Biochemist: Which surface of this bacterial CBS domain-containing protein does the minibinder cover?

Target: MKTLHPFAIASNDRLQASALANQLNPYDNALEAMMDFSHSARMVISADMPAPDASALMQSEHSALHFVINARHEMLGIITQELLAPDNLLKLVDKAHQPSSWTVFDLMLPREQLQALAYDEVANASVADVLQSLRHSRENYFAVVDTQTHQIRGLLSLADISHRLNVGQLREDKGGNLLNILRQINTSHGLVQQIA

Starting binder: MISKEEFERRFEELMREFDEEFERKLREGASFYELFDVLMKYFRRLLELAELYEFAEEFKKRFKKRFRELYALMMAAEERRERARR

A model of the two together, with the target as the first chain:
């Protein structure tokens, strides 16, 4: 049995940088923006889970994202708060599918519709580069794939990154959106000749 | 297919029932799951009713607006529960 020795926090004891990582800056390495699977086993959800259960789970955990898996642990797609939001649910009004039996599988973004970036490319990019790519491709998400190991390492989310940039700036942008952020970044770096 | 007047009567009844059941469950302290089930129940009933009448996006727009409002109330109730647990 070992005796433990409590002590008072010293004035030079500081928060670990990971505890402050909620905020982002446009010049940060893009891996800082990635939701990294190596740190959370809770980022997966069963395709068979009823939609109400998934929504309640994600709300209670304050989670923005889960990867959807089957019983063999194969990744089938992603589910997010945005995909569970009323506007997405209401788009299903125009389908023949019955809502009383909806599962995560019915609401997810299927892997076949999910675009990817190579891990090494993301590791050599900035947050600004990722935002520009999401905007130009009109994608809300990119998977990050290690093409050498064929492993999905994480996800880049437009909504998550935009929120975390806003937290980092502590701003209530009156016309704020991704486009305004990109204009600031591109003007500062001289990378964009005009706004699309 | 049913008449416009019959559709409108059943639609107004649906909207009233939606409001009443949701607000009752909310007052009773229903869980997030139970409130979500109410939202999905009335969404299904709208789809079934809409199959009987080809008329107008206007009724779907009214339902969608109310759905969003009640969804926001559900989310706000869950946030309050989470804060009370802390």
């Amino acid at each position: 049995m070992k005796t433990l020795h409590p002590f008072a926090i010293a004035s030079n004891d500081r928060l670990q940088a990971s505890a402050l990582a909620n905020q982002l800056n446009p010049y940060d390495n893009a891996l800082e923006a990635m939701m990294d699977f190596s740190h959370s086993a809770r980022m997966v959800i069963s395709a068979d889970m009823p939609a109400p259960d998934a929504s309640a789970l994600m709300q209670s955990e304050h989670s923005a994202l889960h990867f959807v898996i089957n019983a063999r642990h194969e990744m089938l797609g992603i589910i997010t708060q945005e995909l569970l939001a009323p506007d997405n649910l209401l788009k299903l009004v125009d389908k023949a599918h019955q809502p009383s039996s909806w599962t995560v599988f019915d609401l997810m973004l299927p892997r076949e519709q999910l675009q990817a970036l190579a891990y090494d490319e993301v590791a050599n990019a900035s947050v600004a580069d990722v935002l520009q790519s999401l905007r130009h491709s009109r994608e809300n998400y990119f998977a990050v794939v290690d093409t050498q190991t064929h492993q999905i390492r994480g996800l880049l989310s437009l909504a998550d990154i935009s929120h975390r940039l806003n937290v980092g700036q502590l701003r209530e942008d009156k016309g704020g959106n991704l486009l305004n952020i990109l204009r600031q970044i591109n003007t500062s770096h001289g990378l964009v000749q005009q706004i699309a | 297919m049913i008449s416009k007047e019959e559709f409108e009567r059943r639609f107004e009844e649906l909207m009233r029932e939606f409001d009443e059941e949701f607000e009752r469950k909310l007052r009773e302290g229903a869980s997030f799951y139970e409130l979500f089930d109410v939202l999905m129940k009335y969404f299904r009933r709208l789809l079934e009713l809409a199959e009987l009448y080809e008329f107008a996006e206007e009724f779907k727009k009214r339902f969608k607006k109310r759905f969003r409002e009640l969804y926001a109330l559900m989310m706000a109730a869950e946030e309050r529960r989470e804060r009370a647990r802390r």

Structural biologist: The binder's second and third helices cover two stretches of the target, A51 to H62 and the largely hydrophobic L84 to W102. Every structure and binding outcome here is predicted, and none is measured.

Biochemist: True or false: with F36V+R44G+E48R, the binder no longer binds as well as the starting design.

Structural biologist: True, it is predicted to bind less well. Originally, binder F36 rests on target A51, P52 and S55, R44 meets P99, and E48 grazes Q98. The variant has no reliable pose, and no single mutation can take the blame.

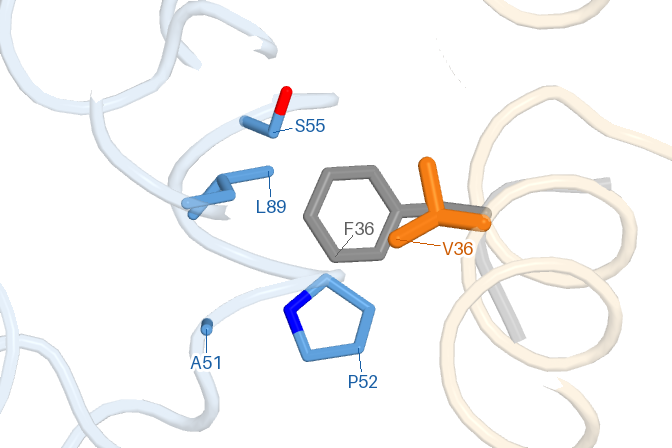
F36V near target A51, P52, S55 and L89, with the old side chain gray, the new orange and target residues blue. Here and below, any dashes link polar atoms that lie close in one sampled model; only those that persist from model to model count as bonds in the text.

Biochemist: What is the expected outcome of F63L relative to the running best?

Structural biologist: Likely impaired. F63, in helix 3, has no steady target contact, and the variant cannot be placed confidently, so contacts don't explain the loss.

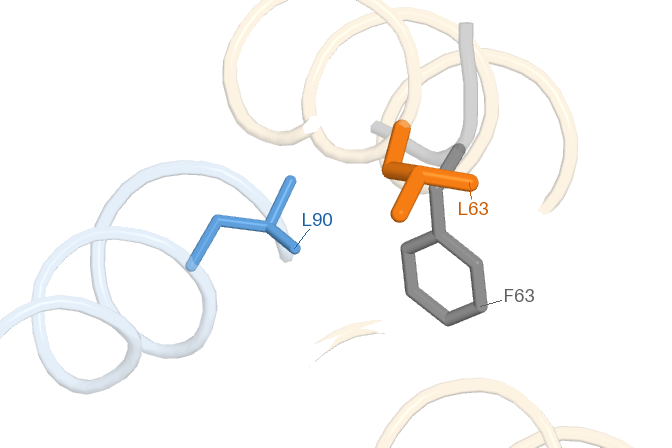
F63L beside target L90.

Biochemist: Would R44I be preferred for engaging the target?

Structural biologist: No, the starting design is predicted to bind better. Its arginine lies against P99 in a target loop. Shorter, branched isoleucine may suit that spot poorly, though the variant's pose is uncertain.

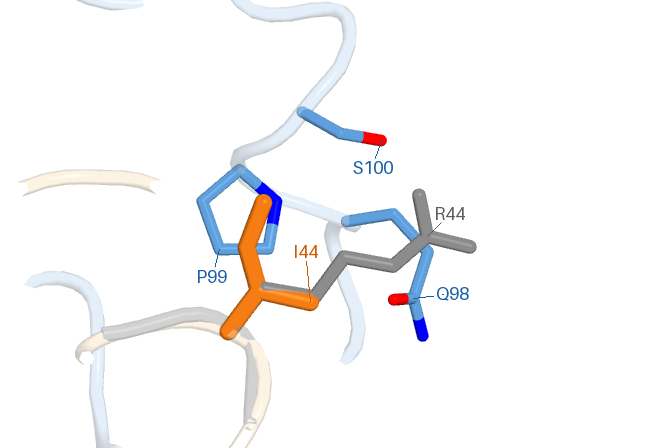
R44I near target Q98, P99 and S100.

Biochemist: After F32Y+D37K+L47A, does the binder attach better?

Structural biologist: Yes, far better in the prediction, and this becomes the running best. Y32 keeps the ring's contacts with target S55, A56 and Q59 and adds a hydrogen bond to S55. K37 leans on target P52, which aspartate only brushed. A47 touches target V93 and Q98, where leucine met V93 and P99. Any of these helix 2 mutations could contribute.

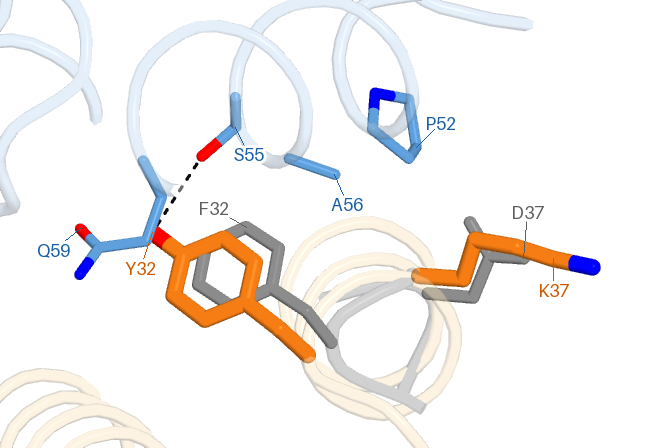
F32Y and D37K with target P52, S55, A56 and Q59.

Biochemist: True or false: adding K60R weakens binding.

Structural biologist: True, as modelled. K60 forms a salt bridge with target D94, whereas arginine only skims V93 and D94. Keeping the charge apparently isn't enough to keep the pairing.

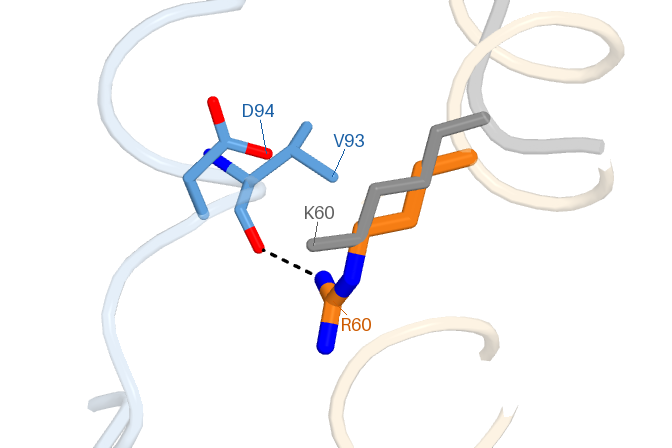
K60R beside target V93 and D94.

Biochemist: What should we expect from Y71E?

Structural biologist: Binding is likely to be greatly impaired. Y71, in helix 3, hydrogen-bonds to the backbone of target L84 and lies against P86. The variant has no dependable pose, but glutamate lacks both the ring and the donor hydroxyl, which probably matters.

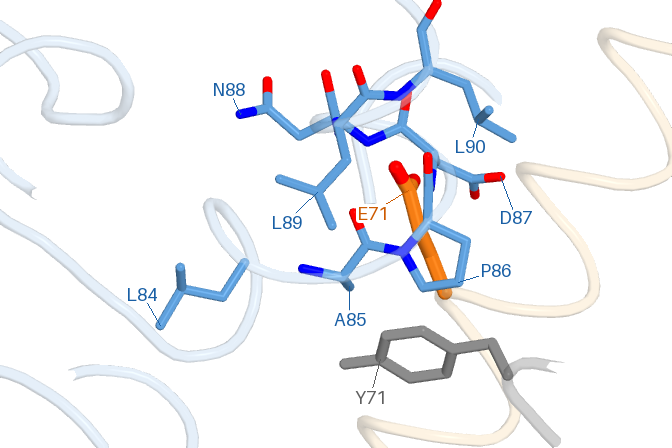
Y71E beside the target stretch from L84 to L90.

Biochemist: Would M40F be preferred over the running best?

Structural biologist: No, its predicted binding is far worse. M40, in helix 2, touches target W102. Phenylalanine also reaches A51, P52 and L89, but binder F36 loses its contact with A51. The rigid ring may crowd its neighbor, so extra contacts need not mean a better fit.

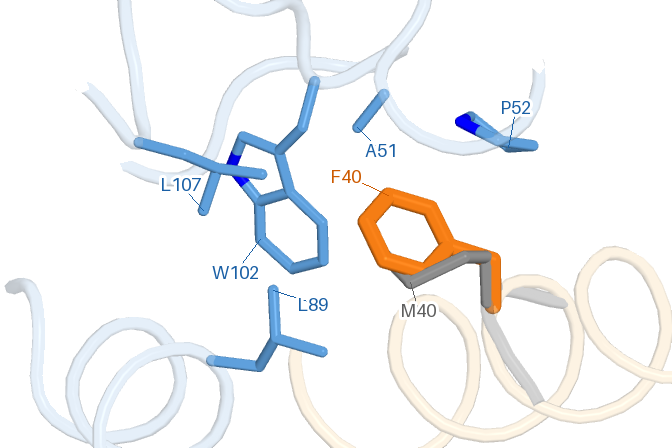
M40F among target A51, P52, L89 and W102.

Biochemist: Does F59Y make the binder attach better?

Structural biologist: No, it is expected to attach less well. Neither ring steadily touches the target. Binder K64 gains target V93 while binder F36 loses A51, suggesting an indirect effect through the binder's own packing.

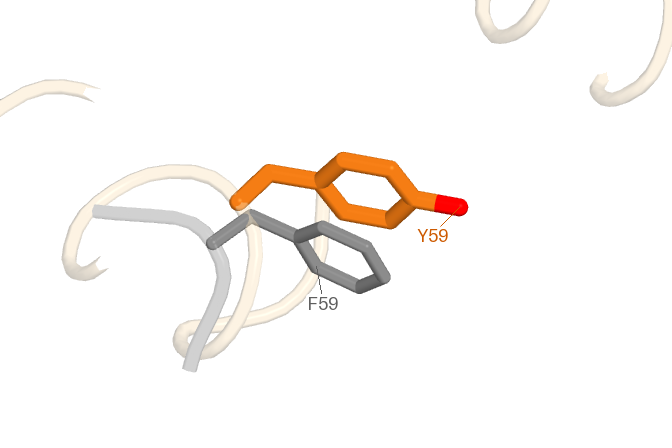
F59Y, with no target residue close enough to draw.

Biochemist: True or false: K37Y+A47V+Y71V falls short of the running best.

Structural biologist: True, by a wide predicted margin. K37 normally meets target P52, A47 meets V93 and Q98, and Y71 engages L84 and P86. No convincing pose emerges. Valine cannot supply Y71's hydrogen bond, but the other mutations may hurt too.

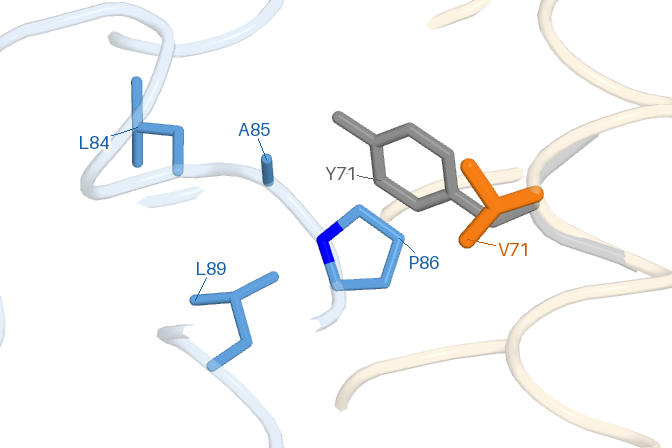
Y71V near target L84, A85, P86 and L89.

Biochemist: What is the expected outcome of F43R?

Structural biologist: Likely weaker binding. F43 sits among target L89, L90, L92, V93 and W102. Arginine gives up L89 and L90, although binder M40 picks up L89. A charge probably suits this hydrophobic patch poorly.

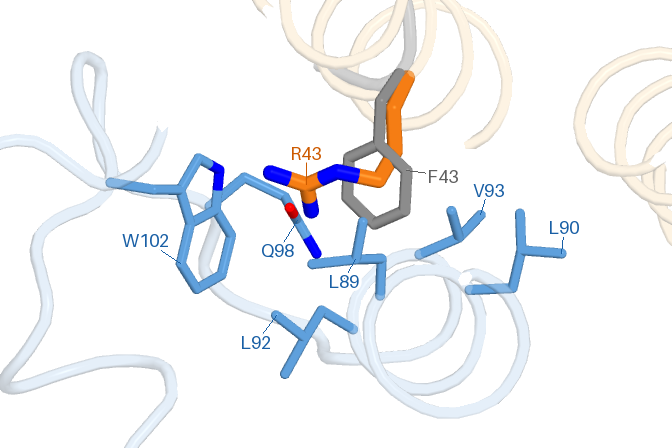
F43R among target L89, L90, L92, V93 and W102.

Biochemist: Would R68T be the better choice?

Structural biologist: No, the predictions favor the running best. R68, in helix 3, forms a salt bridge with target D87 and rests on L90. Short, neutral threonine loses both and merely grazes P86.

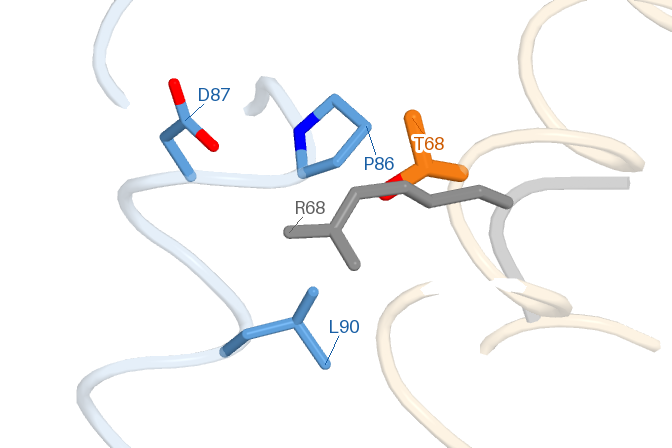
R68T near target P86, D87 and L90.

Biochemist: After A47Y, is attachment better than before?

Structural biologist: No, it is computed to be far worse. Alanine sits against target V93 and Q98. The variant's placement is uncertain, but there may be too little room for a ring.

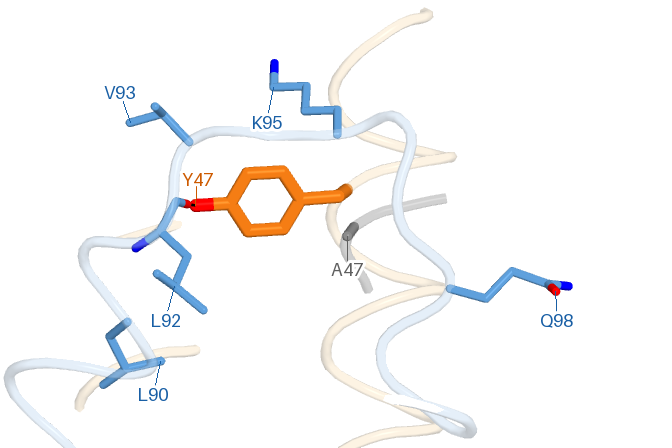
A47Y near target L92, V93, K95 and Q98.

Biochemist: True or false: R44N+A47M+M75Y binds less well than the running best.

Structural biologist: True, much less well by prediction. Beforehand, R44 touches target S100, A47 meets V93 and Q98, and M75 brushes Q59. Afterward there is no trustworthy pose. Bulk at position 47 is again a suspect, though this variant doesn't isolate it.

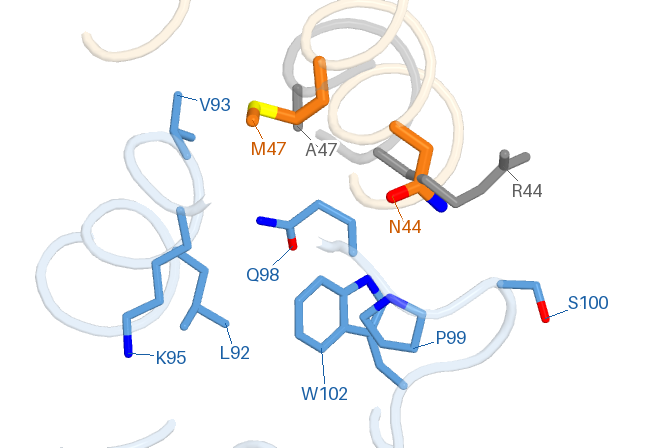
A47M and R44N near target V93, Q98, S100 and W102.

Biochemist: How is R68Y expected to compare?

Structural biologist: Likely impaired. Tyrosine touches target P86 and hydrogen-bonds to D87, replacing arginine's salt bridge and L90 contact. Together with R68T, this suggests that a long, positive side chain serves better than a neutral polar one.

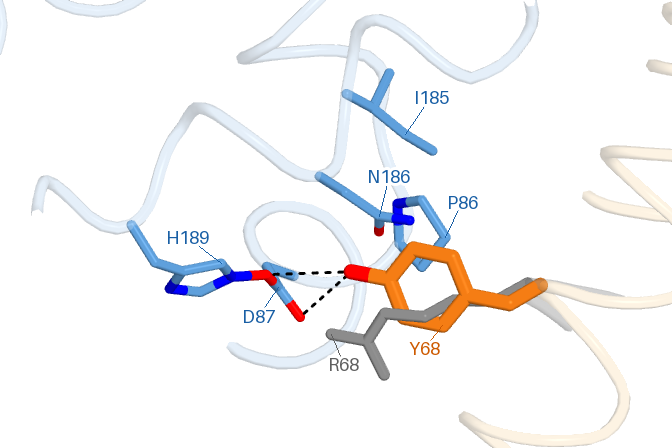
R68Y with target P86, D87, I185, N186 and H189.

Biochemist: Would R44T be preferred over the running best?

Structural biologist: Yes, it is predicted to bind far better, and it is carried forward. Arginine's contact with target S100 gives way to a hydrogen bond with W102. Isoleucine, also branched but lacking a hydroxyl, fares poorly here, so that bond may be the difference, though the two variants have different backgrounds.

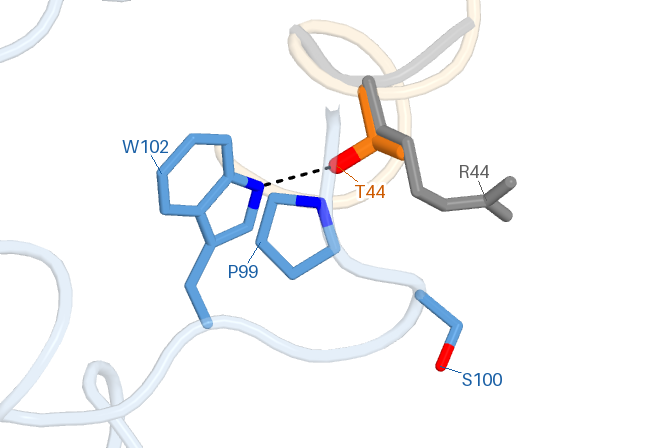
R44T beside target P99, S100 and W102.

Biochemist: With F43L added, does the binder attach better?

Structural biologist: Yes, modelled binding improves, and the mutation stays. Leucine keeps target L89, L90, L92 and V93 while giving up W102. Elsewhere, binder Y33 gains a hydrogen bond to target D53, M40 reaches L89, and E48 meets Q98. A smaller side chain that, unlike arginine, stays hydrophobic may let helix 2 settle more snugly.

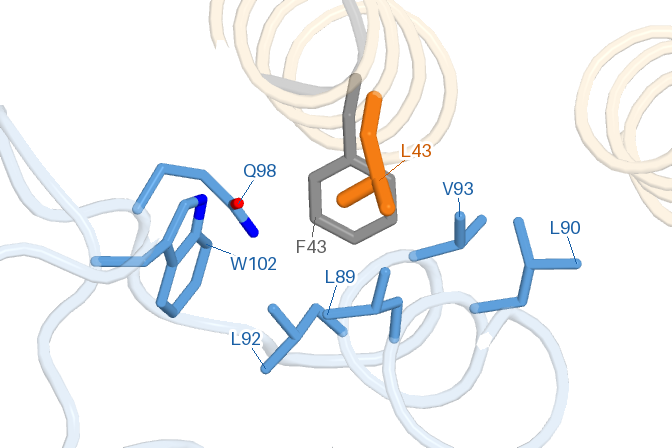
F43L among target L89, L90, L92, V93 and W102.

Biochemist: Which variant ranks highest overall?

Structural biologist: F32Y+D37K+F43L+R44T+L47A, which has a confidently modelled interface and is predicted to bind far better than the start.

Its sequence is: MISKEEFERRFEELMREFDEEFERKLREGASYYELFKVLMKYLTRLAELAELYEFAEEFKKRFKKRFRELYALMMAAEERRERARR

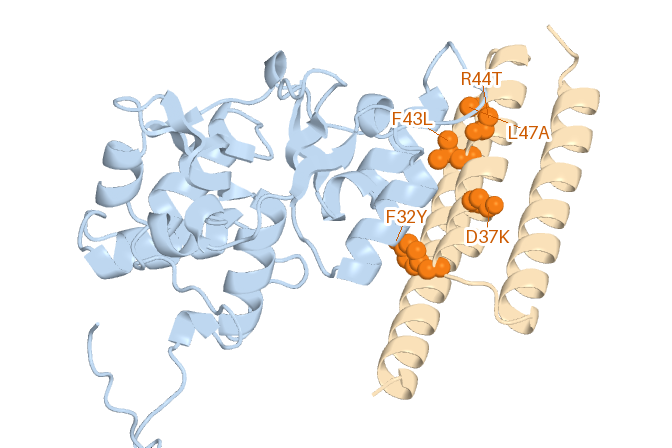
The final complex, with the target pale blue, the binder pale orange and side chains that differ from the start as orange spheres.

Biochemist: What does this target want from a binder?

Structural biologist: The predictions favor a closely fitted hydrophobic center: binder L43 and F67 against the target's L89 and L90, flexible M40 against W102, and F36 over A51 and P52. Around it, they favor hydroxyl-bearing T44 and Y71 for hydrogen bonds to target W102 and the L84 backbone, with K60 and R68 pairing with target D94 and D87. Binder Y32, K37 and a small A47 are favored as a set.

They argue against bulk at binder position 47, phenylalanine at 40, arginine at 43 or 60, and losing the charge at 68 or the tyrosine at 71. They also favor keeping F59 and F63, even though neither starts with a steady target contact.